# Mutating a minibinder against an ASCH domain protein

The surface this binder covers runs from the target's N-terminal segment, past a loop bearing a tryptophan, along a strand and into a recess bordered by a helix. The target is an ASCH domain-containing protein from Rhodobacterales, and the binder is a helical protein of 63 residues that ends in a loop-like tail. All structures and outcomes here are computed predictions, and none comes from an experiment.

Target sequence: MAEIEDLQETYPGAGTFQFGDSAETSAALIDLVRNSNKRATCAPLRDFKDDPDSMPVVGRIDIVADWDGHPTFVVKTVRVDEVRFCDVTENMAKADGFKDLLAWRKSTKASISRGGNHDPAMPMLFEFFSLVEDLDGRQIEEKS

Starting binder: MSLAERVLAEVRRLVERGRYPAAYYRLKSFLEEEVRDPAEAARLKEALREIKKNFLRGPEGRQ

Each step mutates the current lead, meaning the best design so far. Mutated residues always belong to the binder, and target residues are labelled as such.

## Step 1: Ala22Arg and Phe55Leu

Q: Ala22, in helix 2, hydrogen-bonds through its backbone to target Glu5. Phe55, in helix 3, rests on target Thr16. What do arginine and leucine do here?

A: The variant scores below the starting design, which stays the lead. Both new residues only graze those partners, and binder Lys28 loses its hydrogen bond to target Trp67. Arginine forms no salt bridge, so the losses probably go uncompensated.

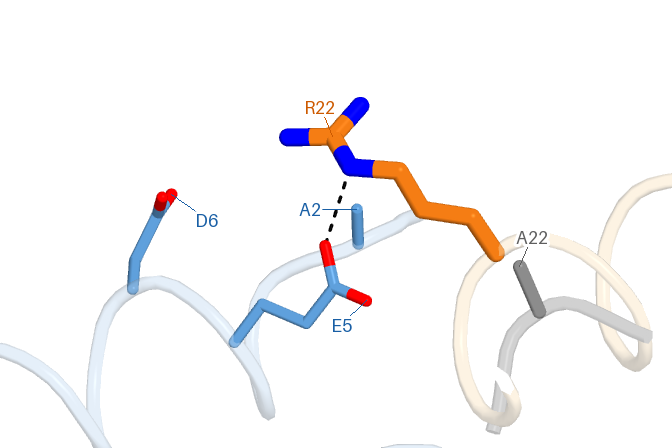
Ala22Arg near target Glu5 and Asp6, with the old side chain gray, the new one orange and target residues blue. In every panel, a dashed line is a polar contact in that particular model; a bond that most other predictions lack is treated as absent in the text.

## Step 2: Ala22Tyr and Arg57Gly

Q: Ala22 bonds to target Glu5. In the tail, Arg57 pairs its backbone with target Thr16 and touches target Gly15 and Ser54. How do tyrosine and glycine fare?

A: They rank far lower, and the binder cannot be placed reliably. Glycine may loosen the tail, or tyrosine may crowd helix 2, but there are no contacts to test either idea.

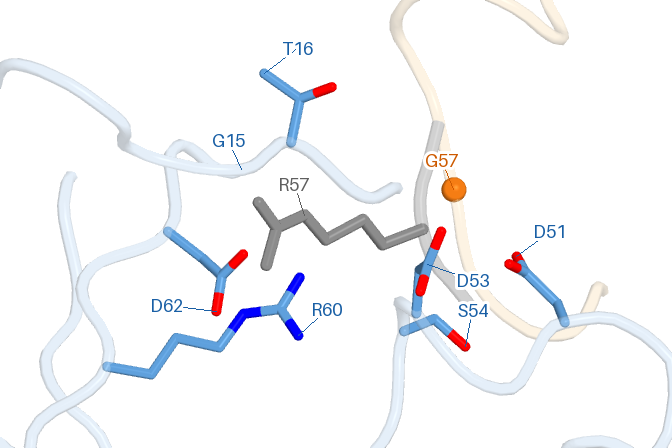
Arg57Gly with target Gly15, Thr16, Ser54 and Arg60.

## Step 3: Ala22Lys and Arg57Asn

Q: Ala22 lies by the acidic target Glu5, while Arg57 sits near the like charge of target Arg60. What if they become lysine and asparagine?

A: The prediction is about level, and the lead is unchanged. Lys22 hardly reaches target Glu5. Asn57 keeps the backbone bond to target Thr16 and adds a hydrogen bond to target Asp62, suggesting that this position does not require arginine.

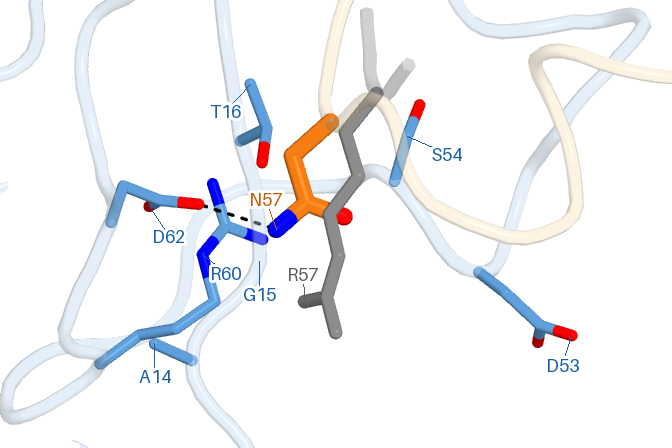
Arg57Asn with target Thr16, Arg60 and Asp62.

## Step 4: Arg19Leu, Gly58Lys and Gly61Pro

Q: Loop residue Arg19 forms a salt bridge with target Glu5. In the tail, Gly58 brushes target Phe48, and the Gly61 backbone bonds to target Gly20 and Ser111. What follows from replacing all three?

A: A much weaker binder is expected, with no dependable placement. Proline lacks an amide hydrogen and restricts the backbone, so it may disrupt the tail. Leucine also cannot form the salt bridge, and the effects are not separable.

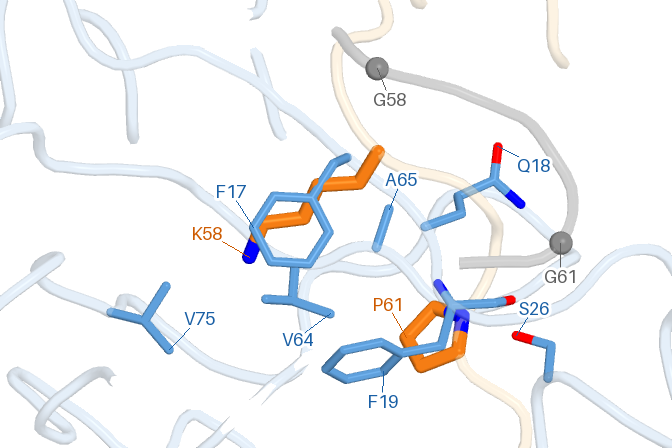
Gly61Pro and Gly58Lys, laid onto the earlier design's pose, with target Phe17, Gln18 and Phe19.

## Step 5: Pro21Tyr and Arg62Tyr

Q: Pro21, in helix 2, lies against target Ile4 and Glu5. Tail residue Arg62 contacts target Phe17 and Phe19 and forms a salt bridge with target Glu127. How do two tyrosines compare?

A: They come out behind in the prediction. Both touch more of the target, but the salt bridge becomes a hydrogen bond, binder Phe55 leaves target Thr16, and binder Lys28 loses its bond to target Trp67. Fitting the rings may cost contacts elsewhere.

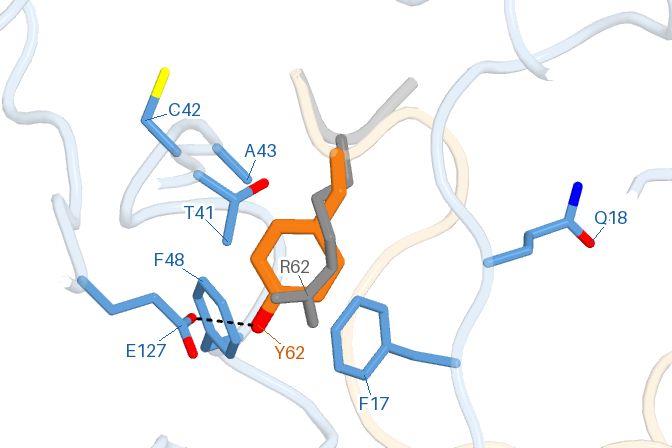
Arg62Tyr with target Phe17, Thr41, Phe48 and Glu127.

## Step 6: Glu60Gln and Gly61Ser

Q: Glu60 only skims target Gly20 and Asp47, while Gly61 bonds to target Gly20 and Ser111. What do glutamine and serine change in the tail?

A: The design ranks lower. Gln60 remains peripheral, and Ser61 loses both backbone bonds. The tail plausibly needs a conformation or close approach that glycine allows most easily.

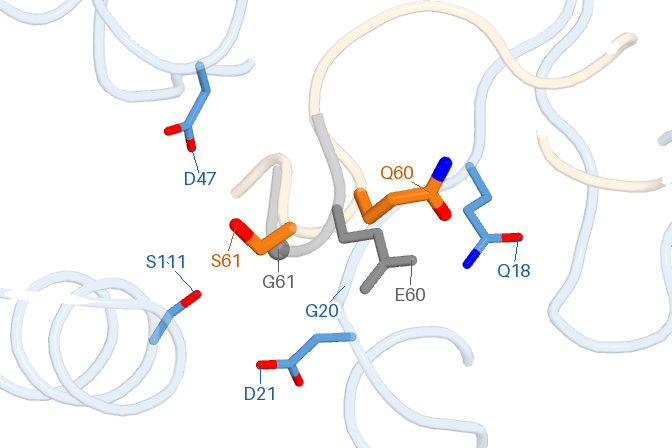
Gly61Ser and Glu60Gln with target Gly20, Asp21, Asp47 and Ser111.

## Step 7: Pro21Val and Gly61Phe

Q: Pro21 touches target Ile4 and Glu5, and Gly61 is held by target Gly20 and Ser111. How do hydrophobic replacements perform?

A: This pair scores far below the current lead and yields no trustworthy complex. A ring too bulky for position 61 would fit the serine and proline results, although every change there came with other mutations.

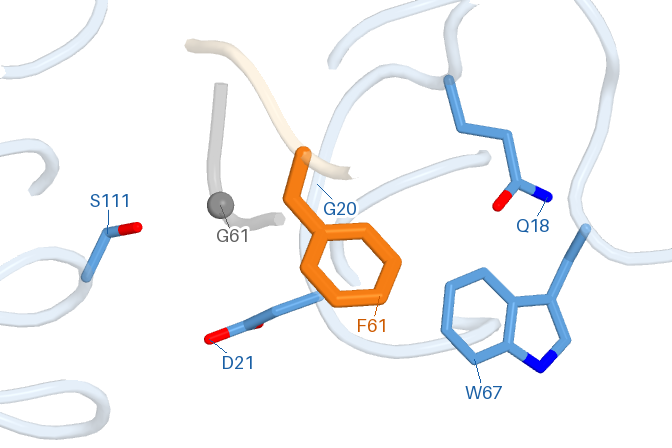
Gly61Phe with target Gly20, Asp21 and Ser111.

## Step 8: Tyr20Phe and Asn54Pro

Q: Tyr20, in helix 2, grazes target Glu5, and Asn54, late in helix 3, has no lasting target contact. What happens with phenylalanine and proline?

A: The variant ranks higher and becomes the current lead. Neither residue gains a contact, and binder Leu56 loses one with target Gln18, so the contacts do not explain the gain. Proline might shape the helix's exit into the tail.

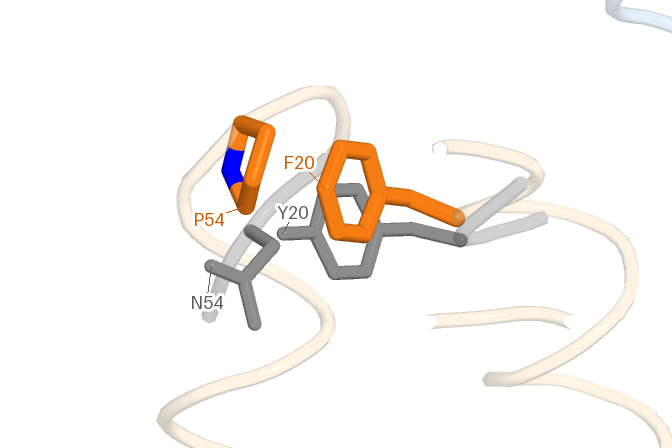
Tyr20Phe and Asn54Pro, with no target residue close enough to draw.

## Step 9: Pro21Ser, Ala41Arg and Leu48Phe

Q: Pro21 rests on target Ile4 and Glu5, while Ala41 and Leu48, in helix 3, have no steady partners on the target. How does this trio of mutations fare?

A: It comes out ahead in the prediction, and all three are carried forward. The binder shifts, with Ser21 hydrogen-bonding to target Gln8 and the backbone of target Leu7. Binder Arg19 trades target Glu5 for Asp6, and binder Phe20 meets target Thr16. The new Arg41 stays clear, and the new Phe48 only brushes target Asp68 and Gly69. Serine's ability to donate hydrogen bonds may favor the shift, but its effect is not isolated.

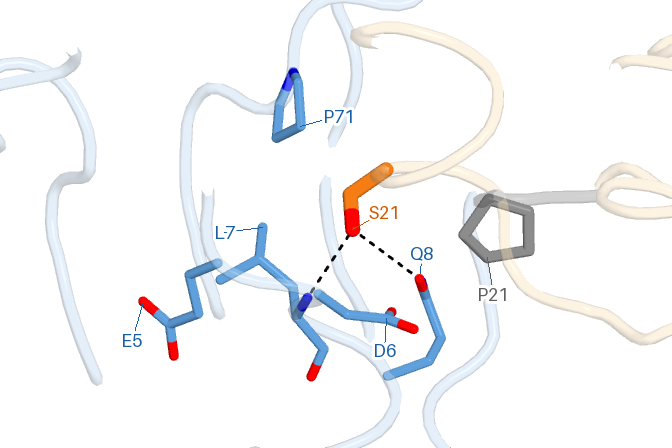
Pro21Ser, with the old binder laid onto the new pose, near target Asp6, Leu7 and Gln8.

## Step 10: Lys52Arg and Phe55His

Q: In helix 3, Lys52 lightly touches target Gln18 and the target's Trp67 loop, and Phe55 now lacks a steady partner. What do arginine and histidine bring?

A: This is expected to be a stronger binder, and it takes the lead. Arg52 bonds to the backbone of target Trp67 and lies against target Gly69, while His55 makes no lasting contact. Arginine's reach may help, though removing an unengaged hydrophobic ring could also matter.

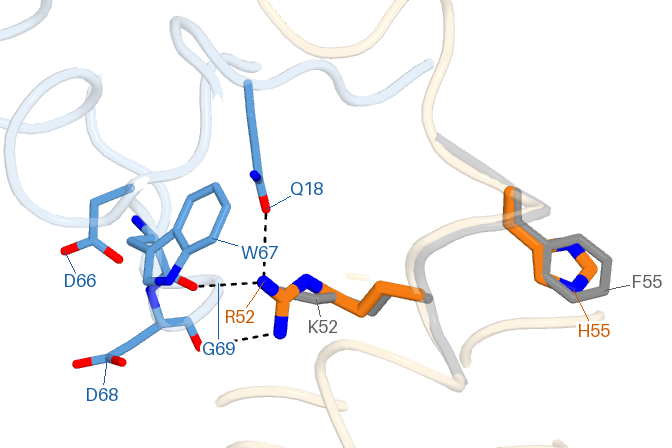
Lys52Arg and Phe55His with target Gln18, Trp67, Asp68 and Gly69.

## Step 11: Ser21Thr and Glu60Lys

Q: Ser21 bonds to target Leu7 and Gln8, and Glu60 now lies against target Asp21. What comes of an added methyl group and a reversed charge?

A: The result scores below the current lead. Thr21 still bonds to target Gln8 but loses the bond to target Leu7, perhaps because branching reorients its hydroxyl. Lys60 forms no salt bridge with target Asp21 and loses that contact.

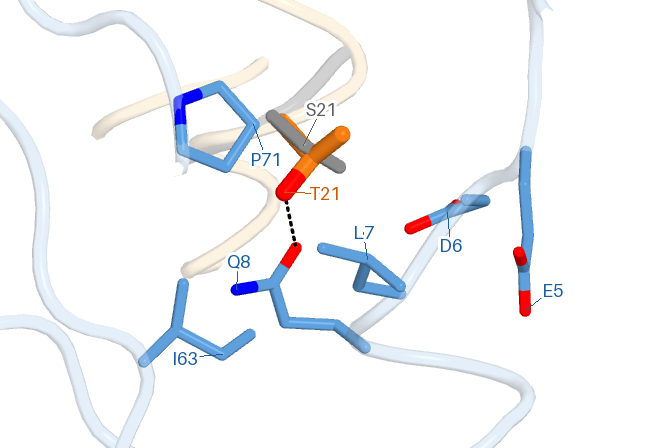
Ser21Thr with target Leu7, Gln8 and Pro71.

## Step 12: Tyr25Phe and Arg52Leu

Q: Tyr25, in helix 2, bonds to target His70 and sits against target Ile4, Pro71 and Ile140. Arg52 bonds to target Trp67. What if both become nonpolar?

A: The ranking hardly moves, and the lead is retained. Both bonds disappear, but Phe25 still covers target Ile4 and Pro71, binder Tyr24 bonds to target His70, and binder Phe20 gains packing. These gains may offset the losses, so neither original bond looks indispensable.

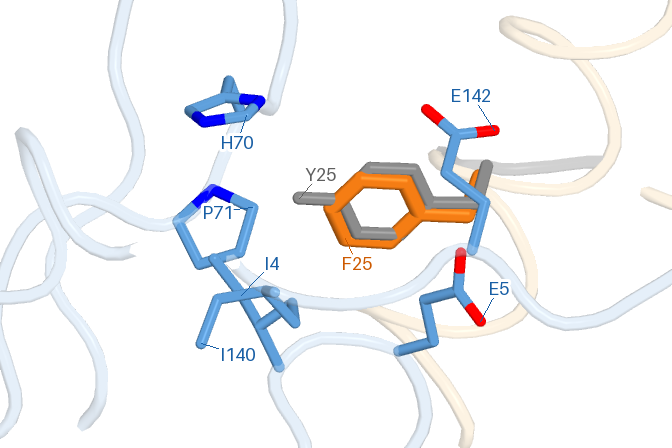
Tyr25Phe with target Ile4, His70, Pro71 and Ile140.

## Step 13: Ser21Val and Arg62Asp

Q: Ser21 bonds to target Leu7 and Gln8, while Arg62 pairs with target Glu127 and the backbone of target Gly20. How do valine and aspartate compare?

A: Weaker binding is predicted, and the binder shifts. Val21 adds packing but loses the bond to target Leu7. Asp62 gives up arginine's contacts, and binder Leu56 and Arg57 lose their hold on target Thr16. Repulsion from target Glu127 may be dislodging the tail.

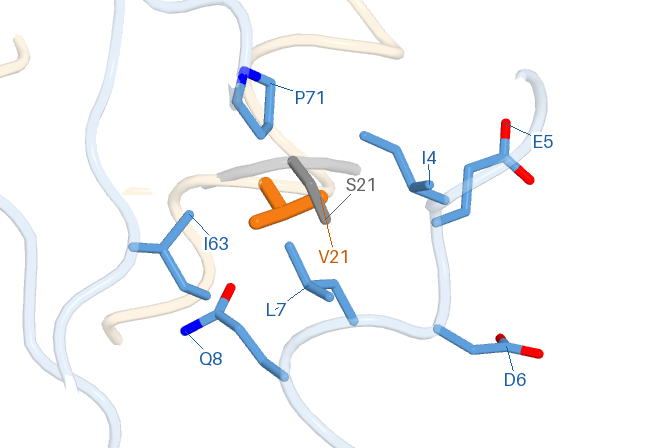
Ser21Val with target Glu5, Leu7, Gln8 and Pro71.

## Step 14: Tyr24His and Gly58Tyr

Q: Tyr24, in helix 2, covers the target loop from Asp68 to Pro71, and Gly58 skims target Asp51 and Ser54. Where do histidine and tyrosine leave the design?

A: It ranks lower. His24 bonds to target His70 but no longer covers target Asp68. Tyr58 reaches target Phe48, while binder Arg62 slips off target Gln18 and Phe19. Either the smaller ring at 24 or a displaced tail could be responsible.

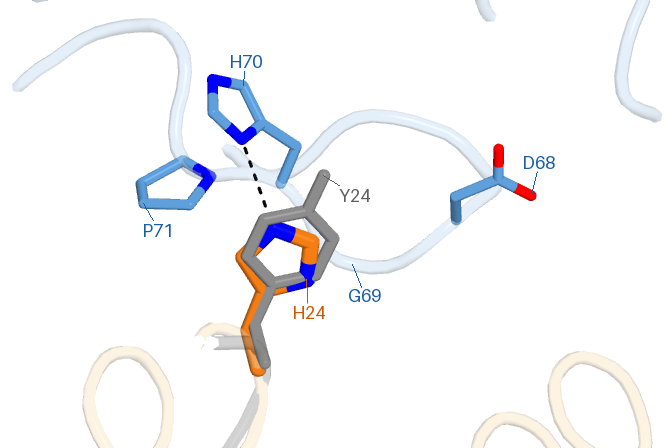
Tyr24His with target Asp68, Gly69, His70 and Pro71.

## Step 15: Arg62Thr and Gln63Met

Q: Arg62 lies along target Phe17 to Phe19 and pairs with target Glu127. The terminal Gln63 hydrogen-bonds to target Ser107 and Thr108. What do threonine and methionine do?

A: The two designs score about alike, so the lead stays. Thr62 loses the salt bridge, but both positions keep their backbone bonds. Met63 reaches target Leu29 and Phe98, and this hydrophobic packing may compensate for the lost polar contacts.

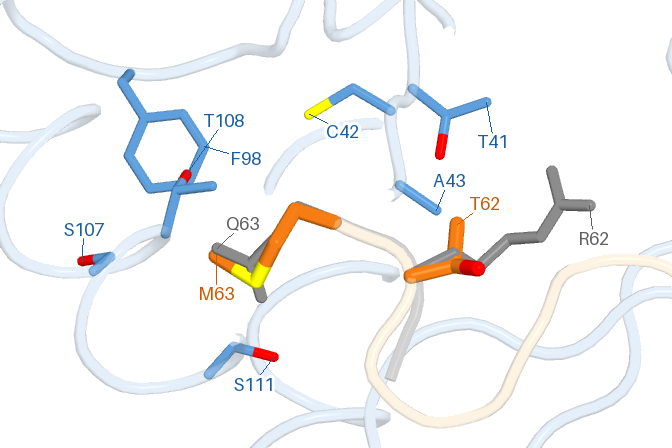
Gln63Met and Arg62Thr with target Cys42, Phe98, Ser107 and Thr108.

## Step 16: Phe20Glu and Phe48Met

Q: Binder Phe20 rests on target Thr16, and binder Phe48 grazes target Asp68 and Gly69. How does replacing both rings turn out?

A: The variant falls far behind in the prediction, with no reliable binding arrangement. Glutamate may suit the acidic N-terminal region of the target poorly, or the rings may support the binder's own fold. No contacts are available to decide.

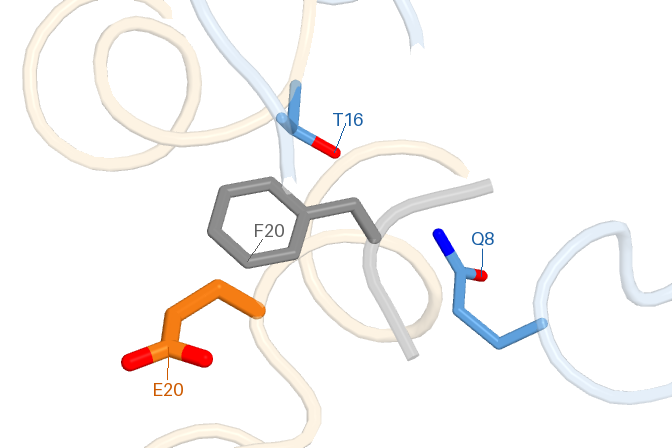
Phe20Glu, laid onto the earlier design's pose, with target Gln8 and Thr16.

## The resulting design

The best design is the lead from step 10, which ranks far higher than the start and has a confidently predicted interface. It carries Tyr20Phe, Pro21Ser, Ala41Arg, Leu48Phe, Lys52Arg, Asn54Pro and Phe55His.

Final binder: MSLAERVLAEVRRLVERGRFSAAYYRLKSFLEEEVRDPAERARLKEAFREIRKPHLRGPEGRQ

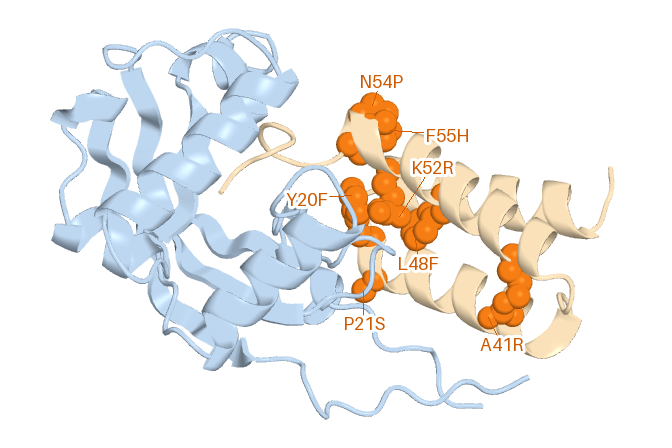
The whole final complex, with the target pale blue, the binder pale orange and side chains that differ from the start as orange spheres.

## What this target wants from a binder

The predictions favor a tail attached through its backbone, with binder position 57 bonding to target Thr16, positions 61 and 62 to target Gly20, and position 63 to target Lys38 and Cys42. Glycine is preferred at 58 and 61. Binder Arg62 suits target Glu127, although threonine is tolerated there alongside methionine in place of Gln63.

Around helix 2, they favor binder Arg19 beside target Asp6, phenylalanine at 20, a small hydrogen-bonding serine at 21, and large aromatic rings at 24 and 25 over target Pro71. On helix 3, binder Lys45, Arg49 and Arg52 offer long, basic side chains to the target loop around Trp67 and Asp68, though Arg52 appears replaceable.

The predictions disfavor acids at binder positions 20 and 62, branched or bulky residues at 21, glycine at 57 and added side chains at 61. Because mutations always came in groups, each of these preferences remains an inference.